# Editing a minibinder against heme oxygenase

The target is a *Pseudomonas* heme oxygenase, an enzyme that breaks down heme; the chain shown may be one domain of it: MLDEKSPPQQEKTAPGHVSLVLQELRQATAENHRGLERRLPFTSPELDLSVYTRLIKAYYGFYIPLEKVLDRFEGGHVTSSDRYKASALEDDLLALGMTTDEIQMLAQCPDLPDIQTHAQLMGVLYVIEGATLGGQVLRRIARDKLAIDEATGGKFLDVYGSATGRMWKAYLAQLAQVVAPAERHQVVSSALGIFVCFERWLEHSGVLLLKADCPVI

The binder is a minibinder of 69 residues, and this is its starting sequence: MTEWLLKIMKEVIGEFFPNEEVQRRAKKILKALVDSEDGGDLFFWFFYLMDILLDDDDDDDDDDDDDPR

Backbone model:
Amino acid sequence: MLDEKSPPQQEKTAPGHVSLVLQELRQATAENHRGLERRLPFTSPELDLSVYTRLIKAYYGFYIPLEKVLDRFEGGHVTSSDRYKASALEDDLLALGMTTDEIQMLAQCPDLPDIQTHAQLMGVLYVIEGATLGGQVLRRIARDKLAIDEATGGKFLDVYGSATGRMWKAYLAQLAQVVAPAERHQVVSSALGIFVCFERWLEHSGVLLLKADCPVI
Amino acid sequence: MTEWLLKIMKEVIGEFFPNEEVQRRAKKILKALVDSEDGGDLFFWFFYLMDILLDDDDDDDDDDDDDPR
């Protein structure tokens, strides 16, 4: 955005409150996001408890090493430790019938993107915090199709409960403080890297619908 | 299938946005998106709608002149 004094929105619509970095994130990640969402098994007629459990195992294998990387990030906190979700995934796997020993033996993602700067952290958070919004739909699907709730394997899908909106708004407020062009590029690049890494991990884990079976395009 | 998914998404909108006018706008936009798209992209459009509406929901703070840097 040039030397324009805070843009009076061209249409005075909601986008006038959107930080430039959020606009860039939305534009840059839309295709990766759309592609991944189409391949999750939640709307498949083949969704059952076995498919769901394999998906949660794969999510656990991604979030555990990711949160270790984020925990070692500057200051020892990922903007807030109350954003960690691996314990909810572990609780879900226990509720779904796994033992602690079996959970400890699960495969973990070995090739996470390099995350060293605050800007890169903001890009990662866009992806994993954004997933909590979609989770609100997914938990209701799991309830209807699988009879799952928070106590029986659906804790991760509603990890923040009633705080979901507040957690997202708080993230957006932090994200909006990234204004310098070089830092904004780090945010966007990091978000893209995490989307690509997550999709590859889920594909390797065998939990995504085949692209030929997706209902669009 | 699209009808039951739309019902779920409307339930989420009702839970997240207690302001009735915001709910009405959001449900109207969601219905228009459903009518114009295959259900395959509906999750993406719902995320986008939620993202925009949650960001916009802070506008009640229009007097916040202490703009942080």
């Amino acid at each position: 955005m040039l030397d324009e004094k805070s843009p009076p929105q061209q249409e005075k619509t909601a986008p006038g409150h959107v930080s430039l970095v959020l606009q860039e994130l939305r534009q840059a990640t839309a295709e990766n996001h759309r592609g991944l969402e189409r391949r999750l098994p939640f709307t498949s007629p083949e969704l059952d408890l076995s498919v769901y459990t394999r998906l949660i195992k794969a999510y656990y294998g991604f979030y555990i090493p990711l949160e270790k990387v984020l925990d070692r990030f500057e200051g020892g906190h990922v903007t807030s430790s109350d954003r960690y979700k691996a314990s909810a995934l572990e609780d879900d796997l226990l509720a779904l019938g796994m033992t602690t020993d079996e959970i400890q033996m699960l495969a973990q993602c070995p090739d996470l993107p390099d995350i060293q700067t605050h800007a890169q952290l903001m890009g990662v958070l866009y992806v994993i915090e954004g997933a909590t919004l979609g989770g609100q739909v997914l938990r209701r699907i799991a309830r209807d199709k699988l009879a799952i709730d928070e106590a029986t394997g659906g804790k991760f899908l509603d990890v923040y409960g009633s705080a979901t909106g507040r957690m997202w708004k708080a993230y957006l407020a932090q994200l909006a403080q990234v204004v310098a062009p070089a830092e904004r590029h780090q945010v966007v690049s990091s978000a893209l890297g995490i989307f690509v890494c997550f999709e590859r991990w889920l594909e390797h884990s065998g939990v995504l619908l085949l692209k030929a079976d997706c209902p669009v395009i | 299938m699209t009808e039951w998914l739309l019902k779920i998404m409307k339930e989420v909108i009702g839970e997240f946005f207690p302001n009735e006018e915001v709910q009405r706008r959001a449900k109207k936009i969601l219905k228009a998106l459903v009518d114009s798209e295959d259900g395959g992209d509906l999750f993406f459009w719902f995320f986008y709608l939620m993202d925009i509406l949650l960001d916009d929901d802070d506008d009640d703070d229009d007097d916040d002149d202490d703009d942080p840097r």

Where do the two meet? The target offers a mostly helical surface with two characters. One is nonpolar, with Leu133, Val137, Leu138 and Ile141 at its centre. The other is positively charged: Arg26, Arg34, Arg38, Arg139, Arg140, Arg143, Lys145 and Lys169. The binder answers with two helices. On helix 1, Trp4, Ile8 and Val12 lie against the Val137 to Ile141 stretch, while Glu11 and Glu15 form salt bridges with arginines. On helix 3, Phe43, Phe44, Phe47 and Leu54 supply nonpolar bulk, and Asp51 pairs with Arg26.

Every structure and every outcome here is computed by a prediction model; no assay has measured any of it. Each round edits the parent sequence, meaning the best design so far.

## E15L, G40F and D41S

What happens when two acids and a glycine are replaced together? In the parent sequence, Glu15 on helix 1 bridges target Arg139 and Arg140. In the loop before helix 3, Asp41 bridges Arg38 and lies against Arg34, while Gly40 only brushes Arg38.

The modelled interface deteriorates, and the parent sequence stands. Leu15 now rests on Gln136, Ser41 hydrogen-bonds to Glu37, and Phe40 finds no lasting partner. The binder also shifts, and Phe43 loses Thr43, Val137 and Ile141. Losing two acids that face arginines probably hurts, though the round cannot separate the three edits.

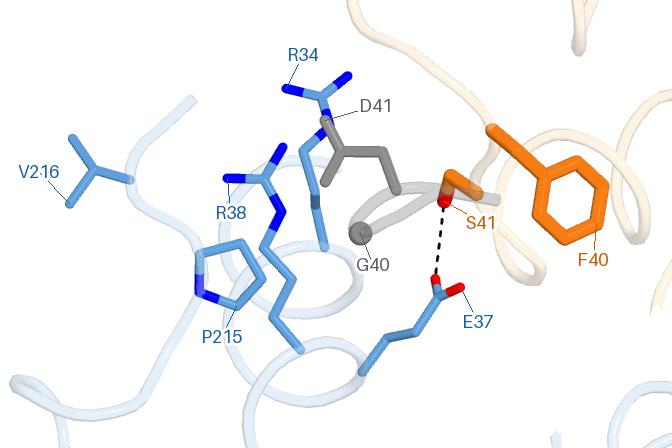
Close-up of D41S and G40F, with the old side chains in gray, the new ones in orange and target residues Arg34, Glu37, Arg38, Pro215 and Val216 in blue. Only one of the repeated predictions is pictured each time, with dashes for its possible hydrogen bonds; the text follows the consensus of the predictions, so the two can differ.

## F44Y

Can one hydroxyl group matter? Phe44, on helix 3, sits against target Ala30, His33 and Arg34, and this edit keeps the ring while adding a polar tip.

Predicted affinity is higher, so Tyr44 joins the parent sequence. The new side chain touches the same three residues. Elsewhere, binder Asp55 picks up a salt bridge with Arg26, while Ile8 loses Ile141. A polar tip may suit a neighbourhood containing His33 and Arg34, but the contacts at this position do not themselves explain the gain.

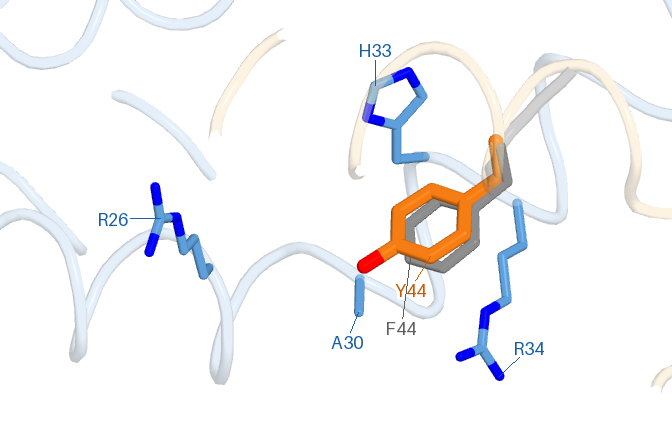
Close-up of F44Y, with target residues Arg26, Ala30, His33 and Arg34.

## I8N, V12A and F43W

How much does the nonpolar centre depend on the exact side chains filling it? Ile8 touches Val137 and Arg140; Val12, one turn along helix 1, touches Gln136, Val137 and Arg140. Phe43 on helix 3 reaches Glu37, Thr43, Val137, Leu138 and Ile141. All three are edited at once.

The modelled interface deteriorates badly, and none of the edits is kept. The pose moves. Asn8 meets only Ile141, Ala12 loses Arg140, and Trp43 loses Thr43 and Ile141. Trp4 and Glu11 also give up polar contacts with Asp144 and Arg143. A polar residue at 8 and a smaller one at 12 plausibly weaken nonpolar packing, but the blame cannot be divided.

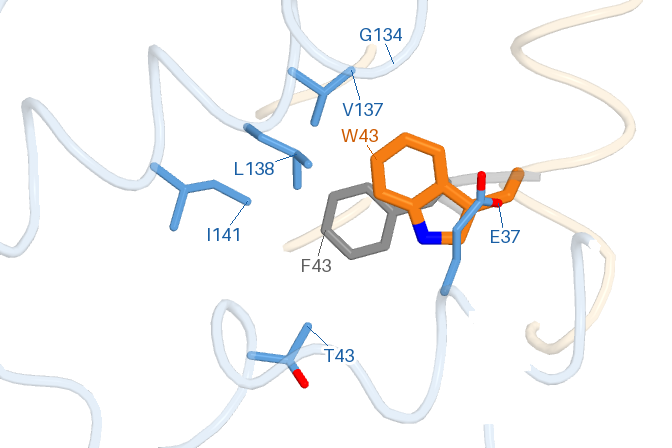
Close-up of F43W, with target residues Glu37, Thr43, Gly134, Val137, Leu138 and Ile141.

## D55L

Is an acid worth more than a nonpolar side chain near the end of helix 3? Asp55 bridges target Arg26 and also lies against Leu172. Leucine cannot make that bridge.

Predicted affinity is higher, and Leu55 is carried forward. It covers Val18 and Leu172, while Ile8 regains Ile141, Tyr48 meets Arg26, and Asp51 gains a hydrogen bond to Trp168. The likely reason is a match of kind: a nonpolar side chain now faces two nonpolar residues.

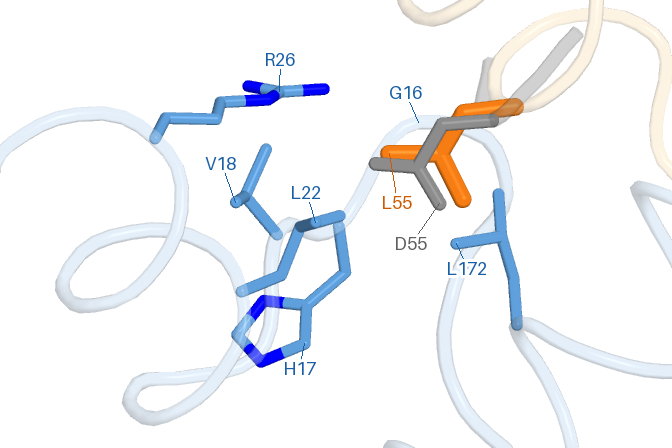
Close-up of D55L, with target residues Gly16, His17, Val18, Leu22, Arg26 and Leu172.

## L5F

Would a larger side chain find more to hold at position 5? Leu5, on helix 1, only grazes Val137 and Ile141 in the parent sequence, and phenylalanine brings a bulky ring.

The modelled interface deteriorates, so Leu5 stays. Phe5 still does no more than graze Ile141. Contacts fade elsewhere: Phe43 loses Thr43, Phe47 loses Trp168, and Leu54 loses Leu133. The added size apparently buys no new contact and may disturb the neighbouring packing.

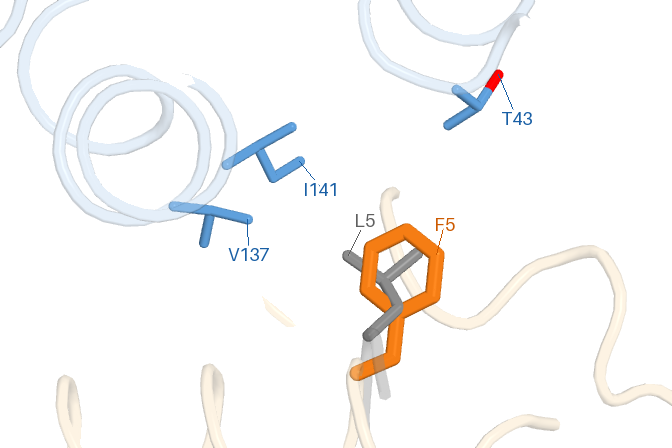
Close-up of L5F, with target residues Thr43, Val137 and Ile141.

## W4Y

Does position 4 need the largest aromatic side chain? Trp4, near the start of helix 1, covers target Ile141 and Lys145 and hydrogen-bonds to Asp144. Tyrosine is smaller but still aromatic and still able to hydrogen-bond.

Predicted affinity is essentially unchanged, and the parent sequence keeps Trp4. Tyr4 retains the hydrogen bond and rests on Asp144, but gives up Ile141 and Lys145. Ile8 and Val12 each lose a contact too. The surviving polar link may offset the lost packing.

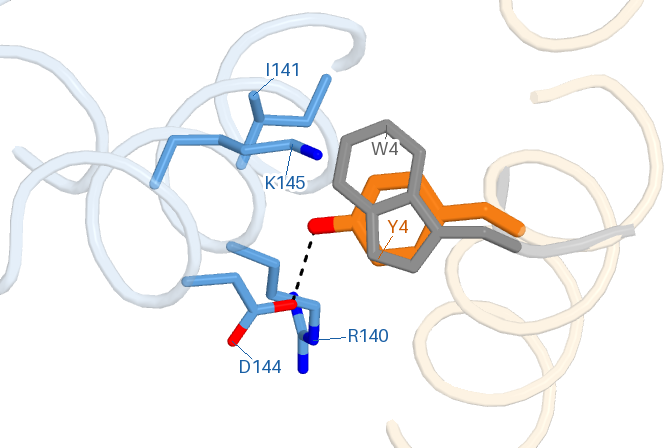
Close-up of W4Y, with target residues Arg140, Ile141, Asp144 and Lys145.

## W4Y, D63S and D64G

What if the same tyrosine comes with two edits in the acidic tail? Trp4 has the contacts just described, whereas Asp63 and Asp64 have no lasting contact with the target.

The modelled interface neither improves nor deteriorates to any real degree, and the parent sequence stays as it is. Tyr4 keeps Asp144 and this time also touches Ile141; Ser63 and Gly64 remain free of the target. That fits a tail stretch with little direct role at the interface.

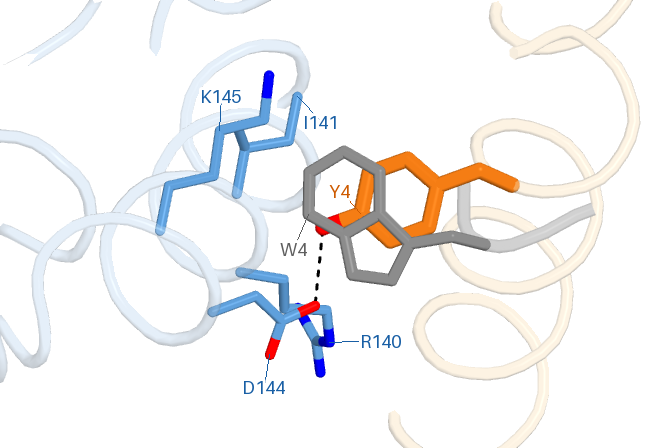
Close-up of W4Y from this combined round, with target residues Arg140, Ile141, Asp144 and Lys145.

## W4V, I8V and L54M

Can three nonpolar positions take other nonpolar side chains? Trp4 holds Ile141, Lys145 and Asp144. Ile8 touches Val137, Arg140 and Ile141. Leu54, on helix 3, sits among Leu133, Gly165, Trp168 and Lys169.

Predicted affinity is much lower, and all three edits are dropped. Val4 has no lasting contact, Val8 loses Ile141, and Met54 keeps all its neighbours. Asp41 gains a bridge to Arg34, evidently not enough to compensate. The contacts point towards lost size and polarity on helix 1, but no edit was tested alone here.

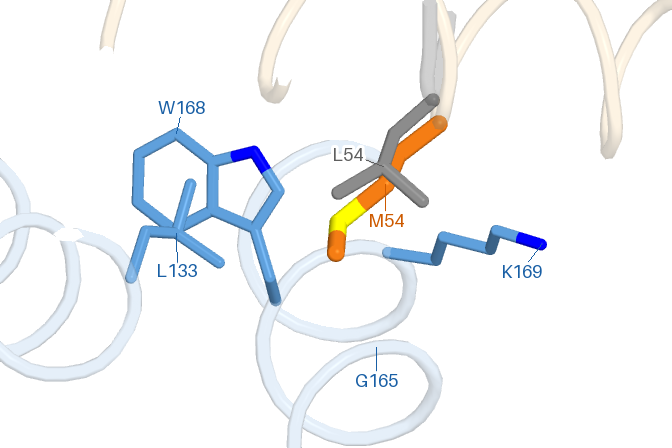
Close-up of L54M, with target residues Leu133, Gly165, Trp168 and Lys169.

## Y44K

What does a positive charge do at position 44? Tyr44 lies against Ala30, His33 and Arg34. Lysine is long and flexible, and has no ring.

The modelled interface deteriorates sharply, and Tyr44 remains. Lys44 makes no lasting contact, the pose shifts, and Phe47 and Leu54 lose partners around Gly130, Gly165 and Trp168. Losing the aromatic ring while placing a positive charge near Arg34 is the probable cause.

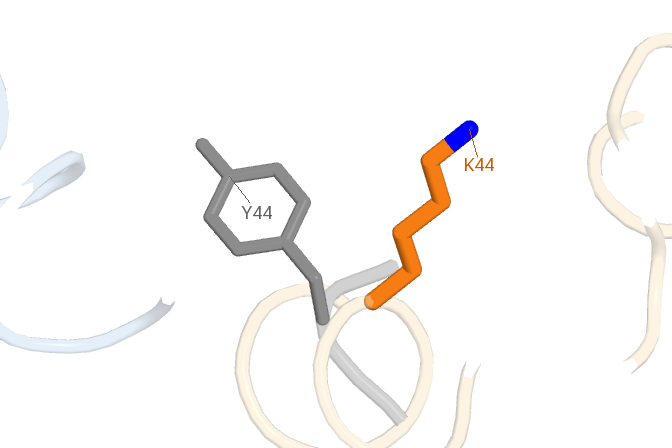
Close-up of Y44K, with the old binder laid onto the new pose and no target residue close enough to be drawn.

## V12W

Is there room for more bulk in the middle of helix 1? Val12 touches target Gln136, Val137 and Arg140, and tryptophan is far larger.

Predicted affinity is much lower, so Val12 stays. Trp12 still meets Gln136 and Arg140 but loses Val137. On the other side of the interface, Asp41, Phe43 and Tyr44 each lose a contact. The side chain is probably too large for this spot.

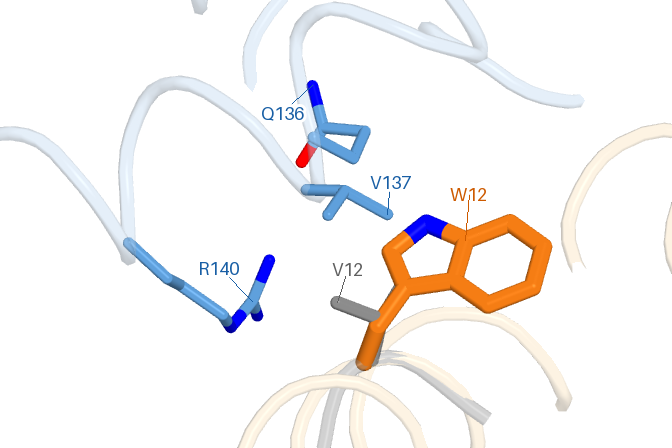
Close-up of V12W, with target residues Gln136, Val137 and Arg140.

## D41E

Does the acid at position 41 benefit from extra reach? Asp41 bridges Arg38 and lies against Arg34. Glutamate keeps the charge and adds length.

The modelled interface deteriorates, and Asp41 is retained. Yet Glu41 bridges both Arg34 and Arg38, which on paper is a gain. The contacts do not explain this result, and it warns against judging an edit by its salt bridges alone.

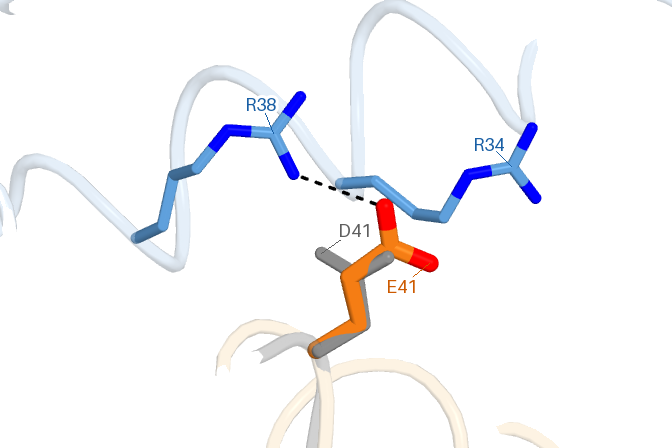
Close-up of D41E, with target residues Arg34 and Arg38.

## I8L, G40E and R69D

What do a reshaped nonpolar side chain and two new acids do together? Ile8 touches Val137, Arg140 and Ile141. Gly40 barely meets Arg38, and Arg69, at the chain's end, has no lasting contact.

Predicted affinity is higher, and all three edits enter the parent sequence. Leu8 keeps Arg140 and Ile141 but loses Val137; Glu40 only skims Ile217, and Asp69 touches nothing lasting. Added negative charge may favour a target surface rich in arginine, but the contacts do not show which edit helps.

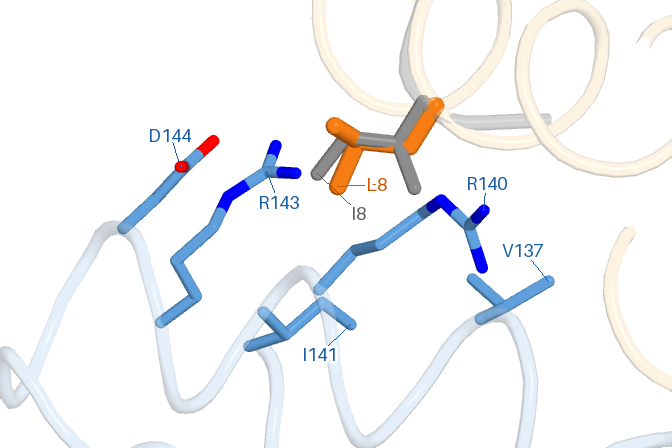
Close-up of I8L, with target residues Val137, Arg140, Ile141, Arg143 and Asp144.

## E15D

Can the acid at position 15 be shorter? Glu15 forms salt bridges with Arg139 and Arg140, and aspartate carries the same charge on a shorter side chain.

The modelled interface deteriorates, and Glu15 stays. Asp15 holds Arg140 but no longer Arg139. Reduced reach is the simplest explanation.

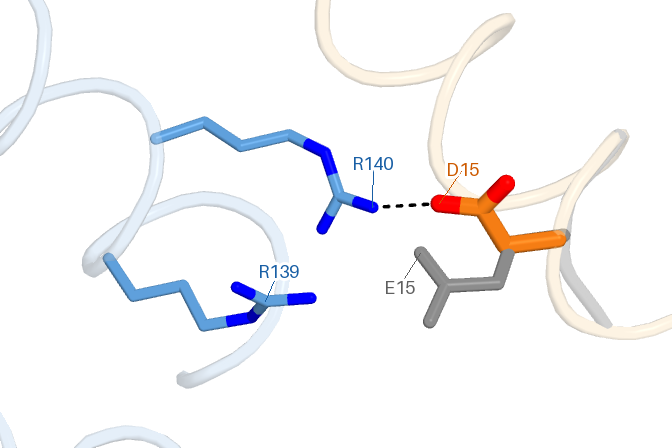
Close-up of E15D, with target residues Arg139 and Arg140.

## D56Y

Should position 56 be acidic or aromatic? Asp56, late in helix 3, lies against Pro15, and its side chain hydrogen-bonds to the backbone of Gly16.

Predicted affinity hardly moves, and the parent sequence keeps Asp56. Tyr56 swaps both contacts for packing against Val18, while Glu11 gains packing on Arg140. A polar contact lost and a nonpolar one gained may roughly cancel.

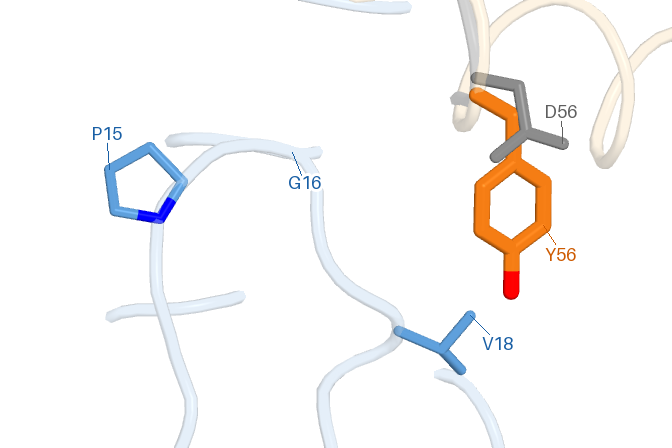
Close-up of D56Y, with target residues Pro15, Gly16 and Val18.

## D51T

How much rests on the charge at position 51? Asp51, in helix 3, bridges Arg26, and it both hydrogen-bonds to and packs against Trp168. Threonine is polar but uncharged.

The modelled interface stays about level, and Asp51 is kept. Thr51 preserves both contacts with Trp168 but loses the bridge to Arg26. Phe43 and Met50 lose some packing, while Asp41 gains a bridge to Arg34. The retained Trp168 contacts and that new bridge may make up for the lost charge.

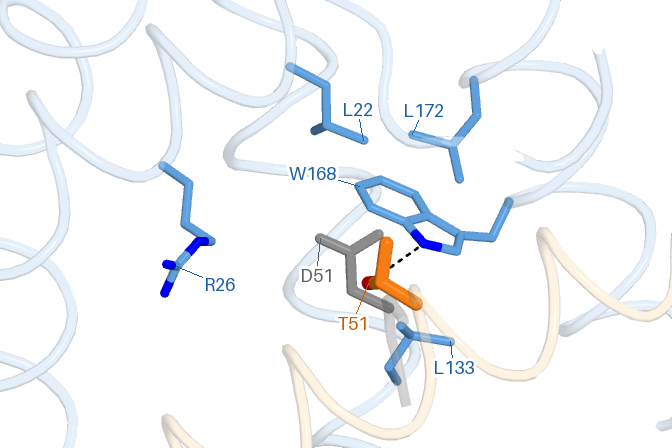
Close-up of D51T, with target residues Leu22, Arg26, Leu133, Trp168 and Leu172.

## The final design

The best design carries I8L, G40E, F44Y, D55L and R69D. Its predicted affinity is far higher than the starting design's, and the model places its interface with confidence: MTEWLLKLMKEVIGEFFPNEEVQRRAKKILKALVDSEDGEDLFYWFFYLMDILLLDDDDDDDDDDDDPD

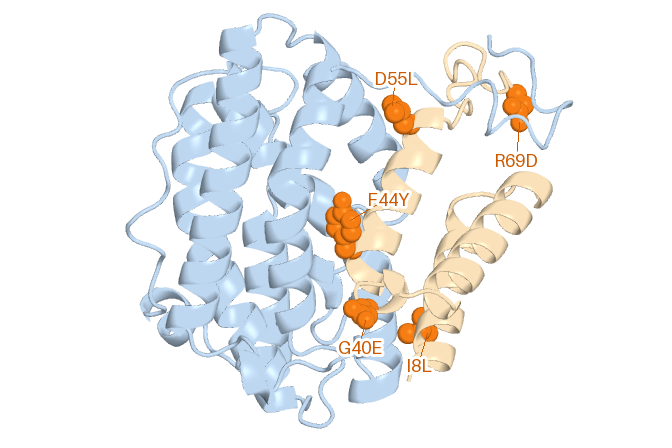
The whole final complex, with the target in pale blue, the binder in pale orange and the side chains that differ from the start as orange spheres.

## What this target wants from a binder

Which positions carry the interface? On helix 1, the predictions favor a large aromatic residue at 4, where tryptophan and tyrosine score alike, and leucine rather than phenylalanine at 5. They favor valine over tryptophan at 12. Leucine at 8 belongs to a successful combination, while asparagine and valine there appear only in combinations that fail, so its own effect is unsettled.

On helix 3, tyrosine is favored at 44 over both phenylalanine and lysine, and leucine over aspartate at 55, beside Val18 and Leu172. Phe43 and Leu54 make broad nonpolar contacts, but their replacements were tried only in company. Positions 51 and 56 appear more tolerant: threonine and tyrosine, respectively, match the original aspartates.

What of the arginines? The predictions favor acids facing them, with length that suits each place: glutamate at 15, aspartate at 41. Acids at 40 and 69 come with a gain, but neither has been isolated.

What should be avoided? A positive charge at 44, excess bulk at 5 or 12, and, more tentatively, small side chains at 4 or polar ones at 8. Above all, a longer list of contacts does not guarantee a better prediction, as D41E shows.